# Fitting a helical minibinder to an XRE family regulator

An arginine projects from one of the target's helices, and side chains from two helices of the starting binder gather around it. The target is a putative XRE family transcriptional regulator from Eubacteriales, possibly a single domain of it, and the binder has 80 residues. All structures here are models, so every effect on binding is a prediction, not a measurement.

Target sequence: MSVGKSIAKLRKQKKWTQSKLAKETGLSRGYIASIEQGRRHPALKTLTIIAEKLGVEMRELIRGGDHLD

Starting binder: SLFEFSDAVEDVFSNLEYFIEKNLPGISDRDVERIFERVTERLVRRARRAGLGEAHIRAAREIGQEILRELLEERRRARQ

Structure prediction before any mutation:
Amino acid sequence: MSVGKSIAKLRKQKKWTQSKLAKETGLSRGYIASIEQGRRHPALKTLTIIAEKLGVEMRELIRGGDHLD
Amino acid sequence: SLFEFSDAVEDVFSNLEYFIEKNLPGISDRDVERIFERVTERLVRRARRAGLGEAHIRAAREIGQEILRELLEERRRARQ
């Protein structure tokens, strides 16, 4: 699973919209949408912020959050 | 649920935003507004036909207006 799809999955598990994640991270909603759709690859510092606000470790974003069902 | 509806609406407008940027770069801001108005009213009409209430309808309008505002601001800055 791509990083963008992992972000979308984890965000939806928190019942957060893209706008809510954008507000929490200080990133633009359009940038969040582009990351989730795989149109842009976020830098490491961006992934760190997103992981922090989603309450997950970086490895959950990178491995696609698939380690548990 | 209201969340699932709001998430779907946000996806519609984010895809519309991308479509305009990619395929219609010369379109006027007024025409962008008209497109957003048409899509918003279509979503509202569909929500009403599905029996959804005022919370869902308000969400569709607010999300549409927020994304429109962001897009128009980005377009204004790009002309600087």

The arginine is target R29. It forms salt bridges with binder E17 and E70, hydrogen-bonds to S14, and lies against E10 and I67. Binder helix 1 supplies the other main contacts, from F3 to Y18, while I67 and E70 belong to helix 3.

## 1. S14→D

With S14→D, in binder helix 1, predicted binding is reduced. The serine hydrogen-bonds to target R29, and aspartate could in principle replace that bond with a salt bridge. Yet the variant has no reliable placement on the target, and the contacts do not explain why. The starting design stays.

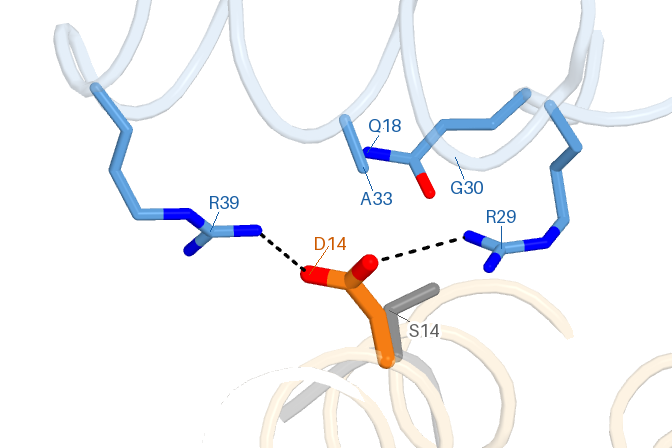
S14→D near target R29 and R39, with the old side chain gray, the new one orange and target residues blue. Here and below, any dashes link polar atoms that lie close in one sampled model; some don't hold up in repeat predictions, and the text doesn't count them.

## 2. S14→D/N15→K

The pair S14→D/N15→K is expected to give a stronger binder. D14 now forms salt bridges with target R29 and R39. Binder K15 only grazes target Q37, to which the asparagine was hydrogen-bonded.

Since the aspartate alone is unfavorable, the lysine makes the difference in this background, despite its marginal contact. Its positive charge may offset the extra acid on an already acidic helix. Both substitutions are carried forward.

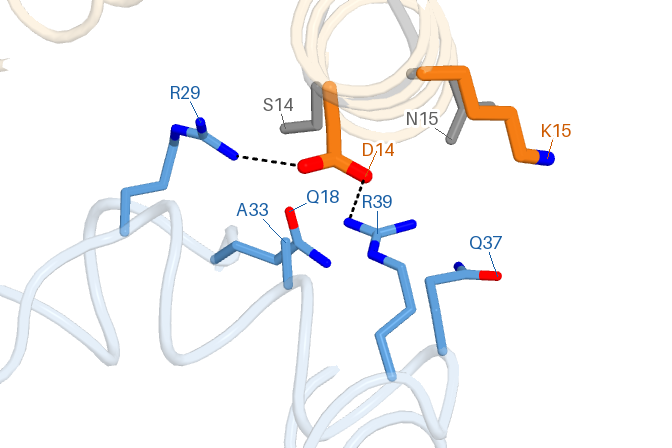
S14→D/N15→K beside target R29, Q37 and R39.

## 3. D14→Q/E70→Q

D14→Q/E70→Q is computed to be strongly unfavorable. Both acids pair with target R29, and D14 also reaches R39. Glutamine can hydrogen-bond but cannot form a salt bridge, so the combined loss of charge may explain why no convincing complex emerges. Neither substitution is kept.

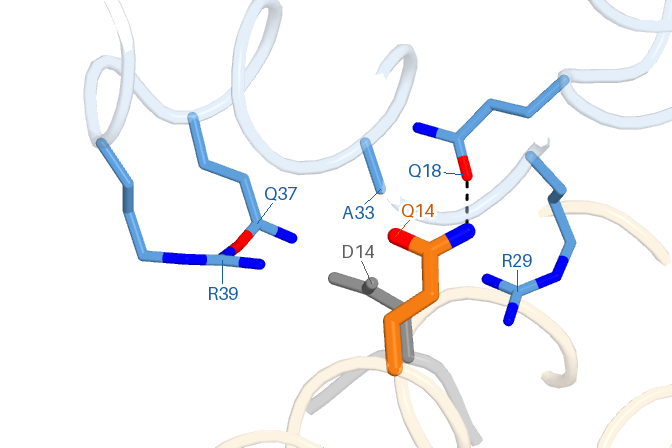
D14→Q with target R29 and R39.

## 4. E10→L/I67→E

Predicted affinity is far lower with E10→L/I67→E. Binder E10 hydrogen-bonds to the backbone of target Q18 and S19, which a leucine side chain cannot do. At position 67, a charged group replaces the hydrocarbon resting against target R29. Either change could account for the uncertain docking, and both are dropped.

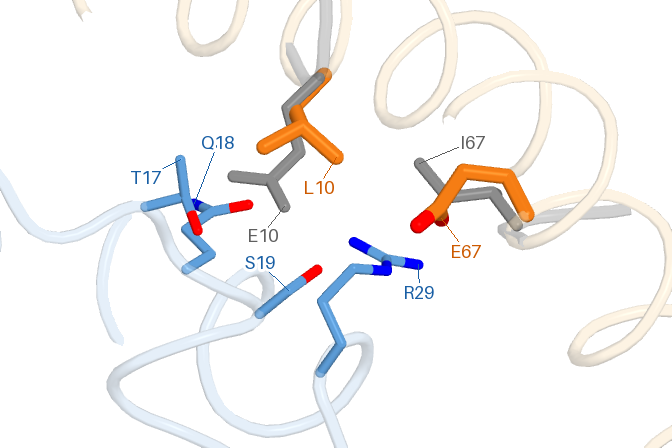
E10→L/I67→E overlaid on the earlier pose, near target Q18, S19 and R29.

## 5. D7→Y

D7→Y makes the design much less likely to bind, by the model. The aspartate, early in helix 1, forms salt bridges with target R11 and K12. Tyrosine is bulky and neutral, and the variant has no dependable pose. This basic pair appears to suit a compact acid, so D7 stays.

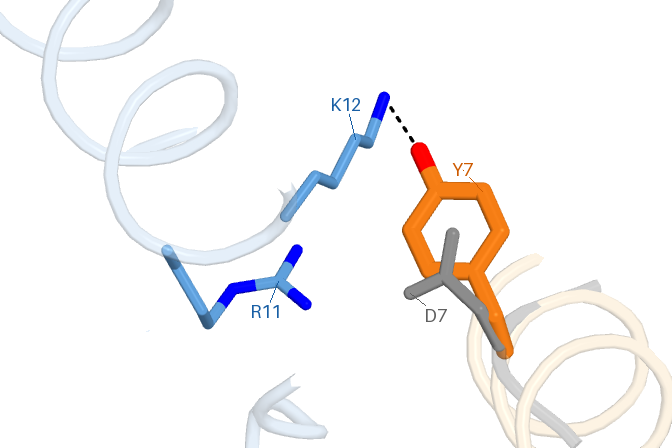
D7→Y beside target R11 and K12.

## 6. D14→L

The D14→L variant is expected to be a much weaker binder. Leucine branches like aspartate but offers neither charge nor hydrogen bonding to target R29 and R39. The model cannot place it with confidence, which suggests that shape alone is insufficient here. D14 is retained.

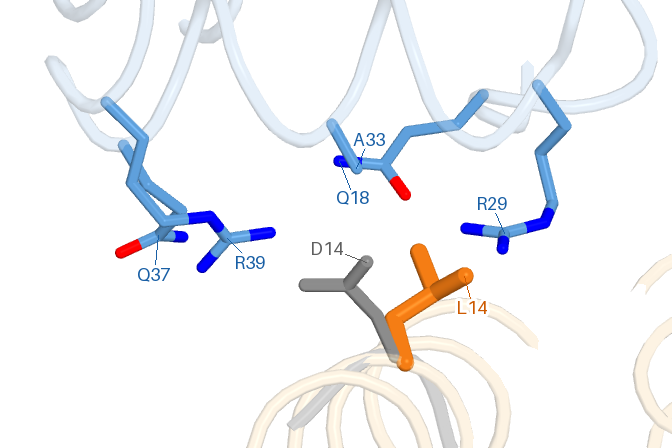
D14→L superposed on the earlier pose, with target R29 and R39.

## 7. K15→D/I67→A

Predicted binding is sharply reduced by the binder substitutions K15→D/I67→A. The first reverses the charge next to D14, and the second removes most of a side chain that lies against target R29. Excess acidity, lost packing or both could leave the complex ill defined. The best design so far is unchanged.

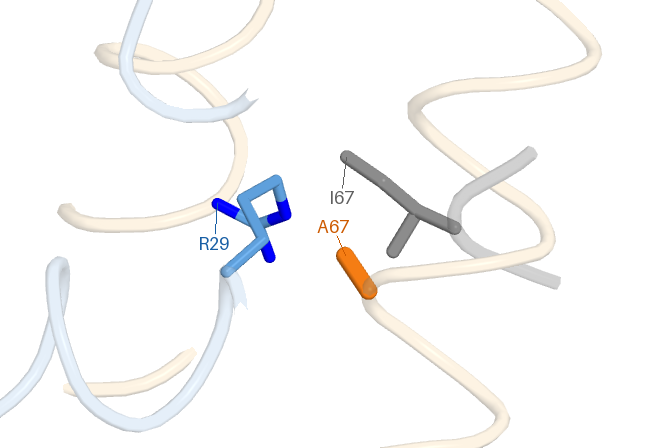
I67→A next to target R29.

## 8. E10→F/D14→S

Combining E10→F/D14→S gives a much lower predicted affinity. Phenylalanine cannot make the glutamate's hydrogen bonds to target Q18 and S19, and serine gives up the salt bridges to R29 and R39. No clear binding mode remains. The starting design accommodates S14, which casts some suspicion on F10, but the effects are not separated. Both are discarded.

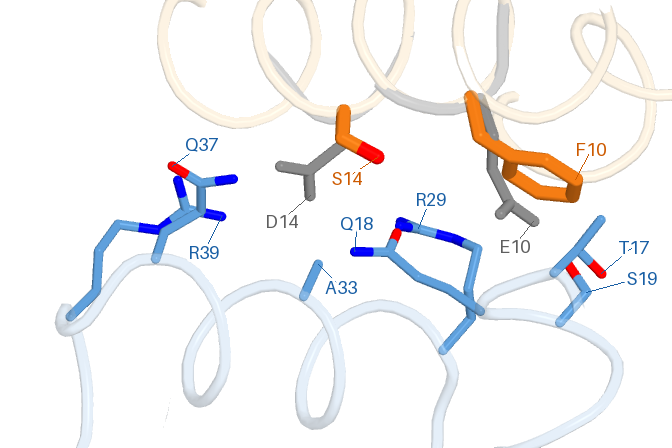
E10→F/D14→S laid over the earlier pose, near target Q18, S19, R29 and R39.

## 9. E10→S/E70→M

The model rates E10→S/E70→M as far less likely to bind. Serine is polar but probably too short to reach the target backbone as E10 does. Methionine might preserve the packing of E70 against target R29, but not its salt bridge. The placement becomes unreliable, and both glutamates stay.

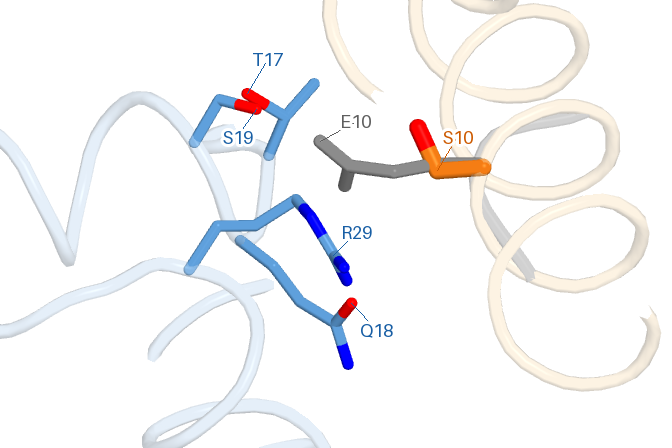
E10→S overlaid on the earlier pose, beside target Q18, S19 and R29.

## 10. Y18→N

Y18→N is computed to be highly unfavorable. This helix 1 tyrosine rests against R39 in a target loop, and aromatic rings offer arginine a broad, flat surface. The much smaller asparagine gives no settled complex, suggesting that this packing matters. Y18 is kept.

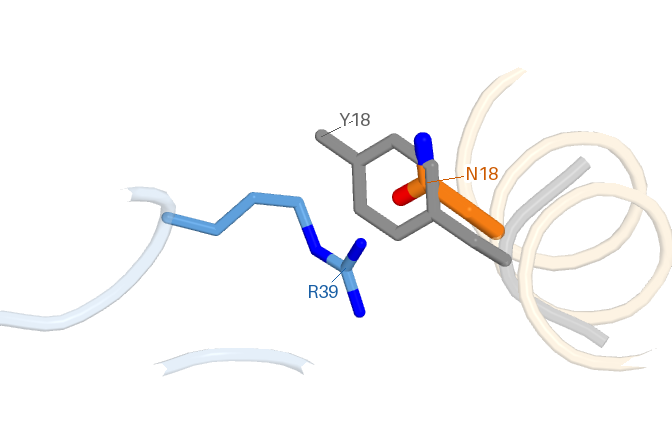
Y18→N beside target R39.

## 11. D7→H/E10→Q

With D7→H/E10→Q, the design is expected to be a far weaker binder. Histidine, mostly neutral, is a poor partner for target R11 and K12. Glutamine keeps the length of E10, but an amide accepts backbone hydrogen bonds less strongly than a carboxylate. Either loss might underlie the uncertain pose, and the pair is rejected.

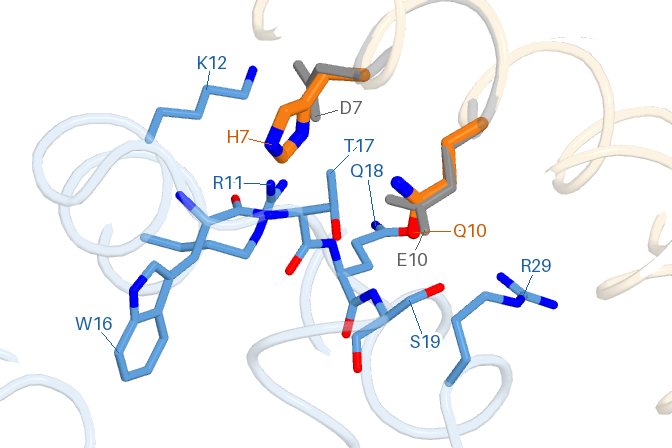
D7→H/E10→Q superposed on the earlier pose, with target R11, K12, Q18 and S19.

## 12. E17→I/E70→P

Predicted affinity drops steeply with E17→I/E70→P. Each substitution removes a salt bridge partner of target R29, and proline may also distort helix 3. With no trustworthy complex to inspect, the cost cannot be assigned to either position. Neither is adopted.

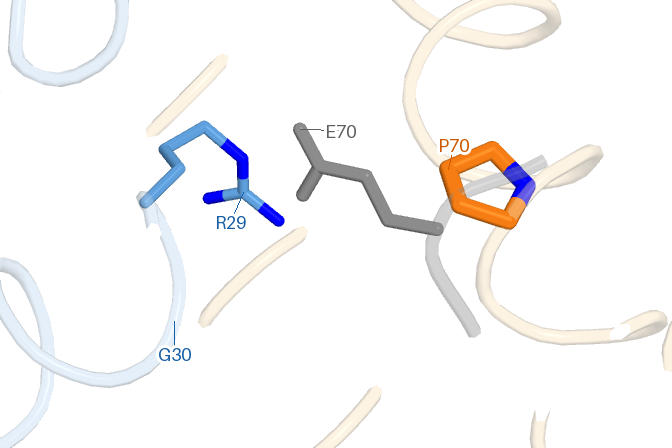
E70→P near target R29 and G30.

## 13. D14→W

For D14→W, predicted binding is greatly reduced. Tryptophan can stack against arginine, but here it replaces a small acid bridging target R29 and R39, and the model finds no secure fit. As with leucine, a larger, mostly nonpolar side chain seems ill suited to this spot. D14 remains.

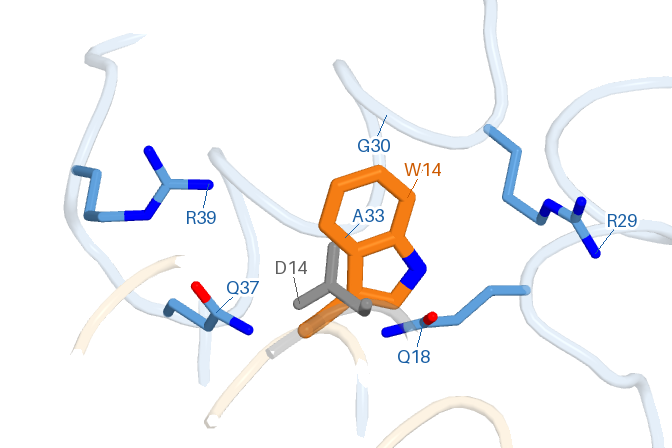
D14→W with target R29 and R39.

## 14. E17→Q

The E17→Q variant is expected to be a much stronger binder. The glutamate's salt bridge with target R29 becomes a hydrogen bond from a side chain of nearly the same shape.

That exchange alone does not explain the gain. Binder E10, D14 and E70 already surround the arginine, so neutralizing position 17 may relieve repulsion among the acids while preserving a polar contact. This becomes the best design so far.

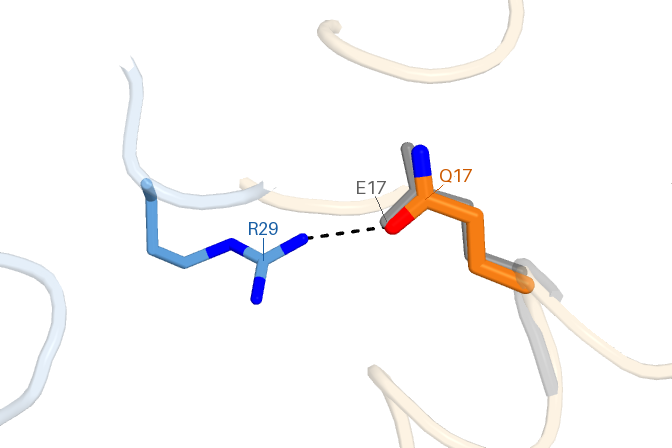
E17→Q beside target R29.

## 15. F3→D/Q17→R

F3→D/Q17→R leaves the design much less likely to bind, by the model. Binder F3 nestles against target K12, K15, W16 and T17, a surface that aspartate is too small and polar to cover. R17 would also bring a positive charge up to target R29. Either could explain the lack of a credible pose, and neither is kept.

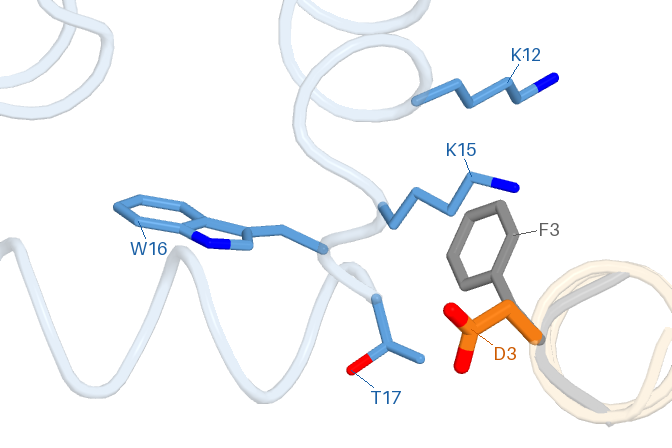
F3→D overlaid on the earlier pose, against target K12, K15, W16 and T17.

## 16. S6→E/V9→A

Predicted binding is improved by S6→E/V9→A, both in helix 1. Position 6 only brushes target T17 before and after, and position 9 has no persistent target contact. Nearby, binder D7 gains packing against target K12.

The substituted residues' contacts offer little explanation. Glutamate and alanine favor helices more than serine and valine do, so they may steady this segment, though neither can be credited alone. Both are carried forward.

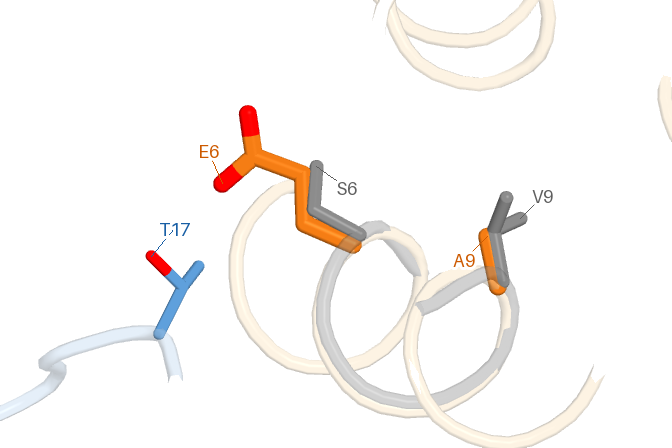
S6→E/V9→A near target T17.

## 17. F3→E

On its own, F3→E is computed to be very unfavorable. An acid might seem a good match for target K12 and K15, but the variant has no well-defined pose. The ring probably matters because it covers nonpolar parts of these lysines and the neighboring W16 and T17. F3 stays.

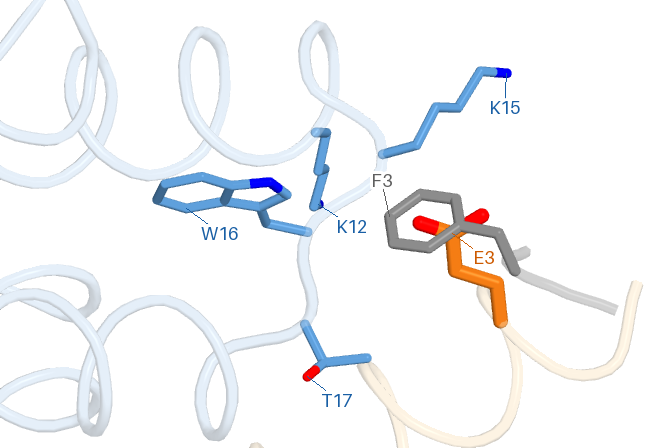
F3→E with target K12, K15, W16 and T17.

## 18. F3→W/E10→F

Predicted affinity is much lower for F3→W/E10→F. Tryptophan keeps position 3 aromatic but enlarges it, while phenylalanine removes the hydrogen bonds from E10 to the backbone of target Q18 and S19. Docking is again uncertain. Because F10 accompanies it, W3 cannot be judged alone, and both are dropped.

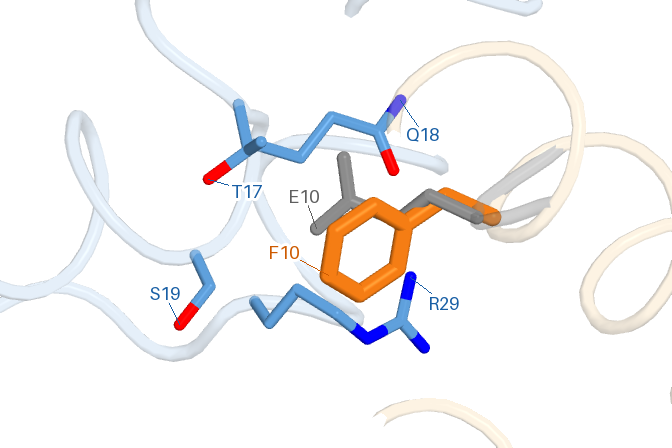
E10→F laid over the earlier pose, near target T17, Q18, S19 and R29.

## The resulting design

The best design overall is variant 16, carrying S6→E/V9→A/S14→D/N15→K/E17→Q. It is expected to be a much stronger binder than the starting design, and its interface is modeled with confidence.

Final binder: SLFEFEDAAEDVFDKLQYFIEKNLPGISDRDVERIFERVTERLVRRARRAGLGEAHIRAAREIGQEILRELLEERRRARQ

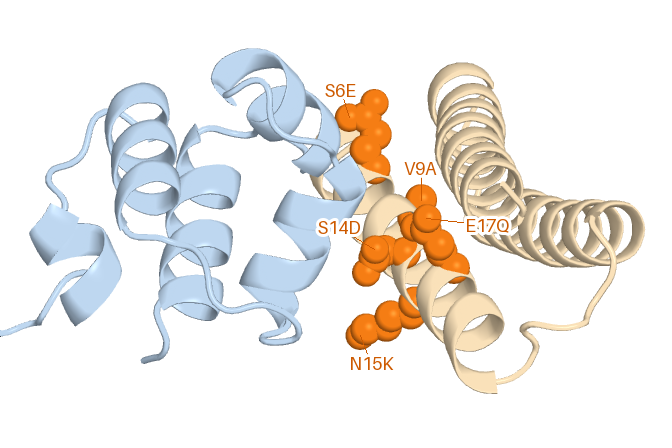
The final complex, with the target pale blue, the binder pale orange and side chains that differ from the start as orange spheres.

## What this target wants from a binder

The predictions favor a small acid at binder position 7, facing target R11 and K12, and another at 14, bridging R29 and R39. D14 is favorable in company with binder K15, but not with the original asparagine. Position 17 does better with a neutral amide that hydrogen-bonds to R29 than with another acid.

Aromatic packing flanks these polar contacts, with F3 on the target surface from K12 to T17 and Y18 against R39. Between them, E10 hydrogen-bonds to the backbone of target Q18 and S19. From helix 3, E66 hydrogen-bonds to S19, I67 lies against R29, and E70 forms a salt bridge with it. Every variant altering E10, I67 or E70 fares badly, although each also carries a second substitution. At the margin, E6 and A9 are favored as a pair.

The predictions argue against bulky neutral residues at 7 and 14, an acid at 3 and a small polar residue at 18. Although the site is basic, they favor well-placed acids over simply adding negative charge.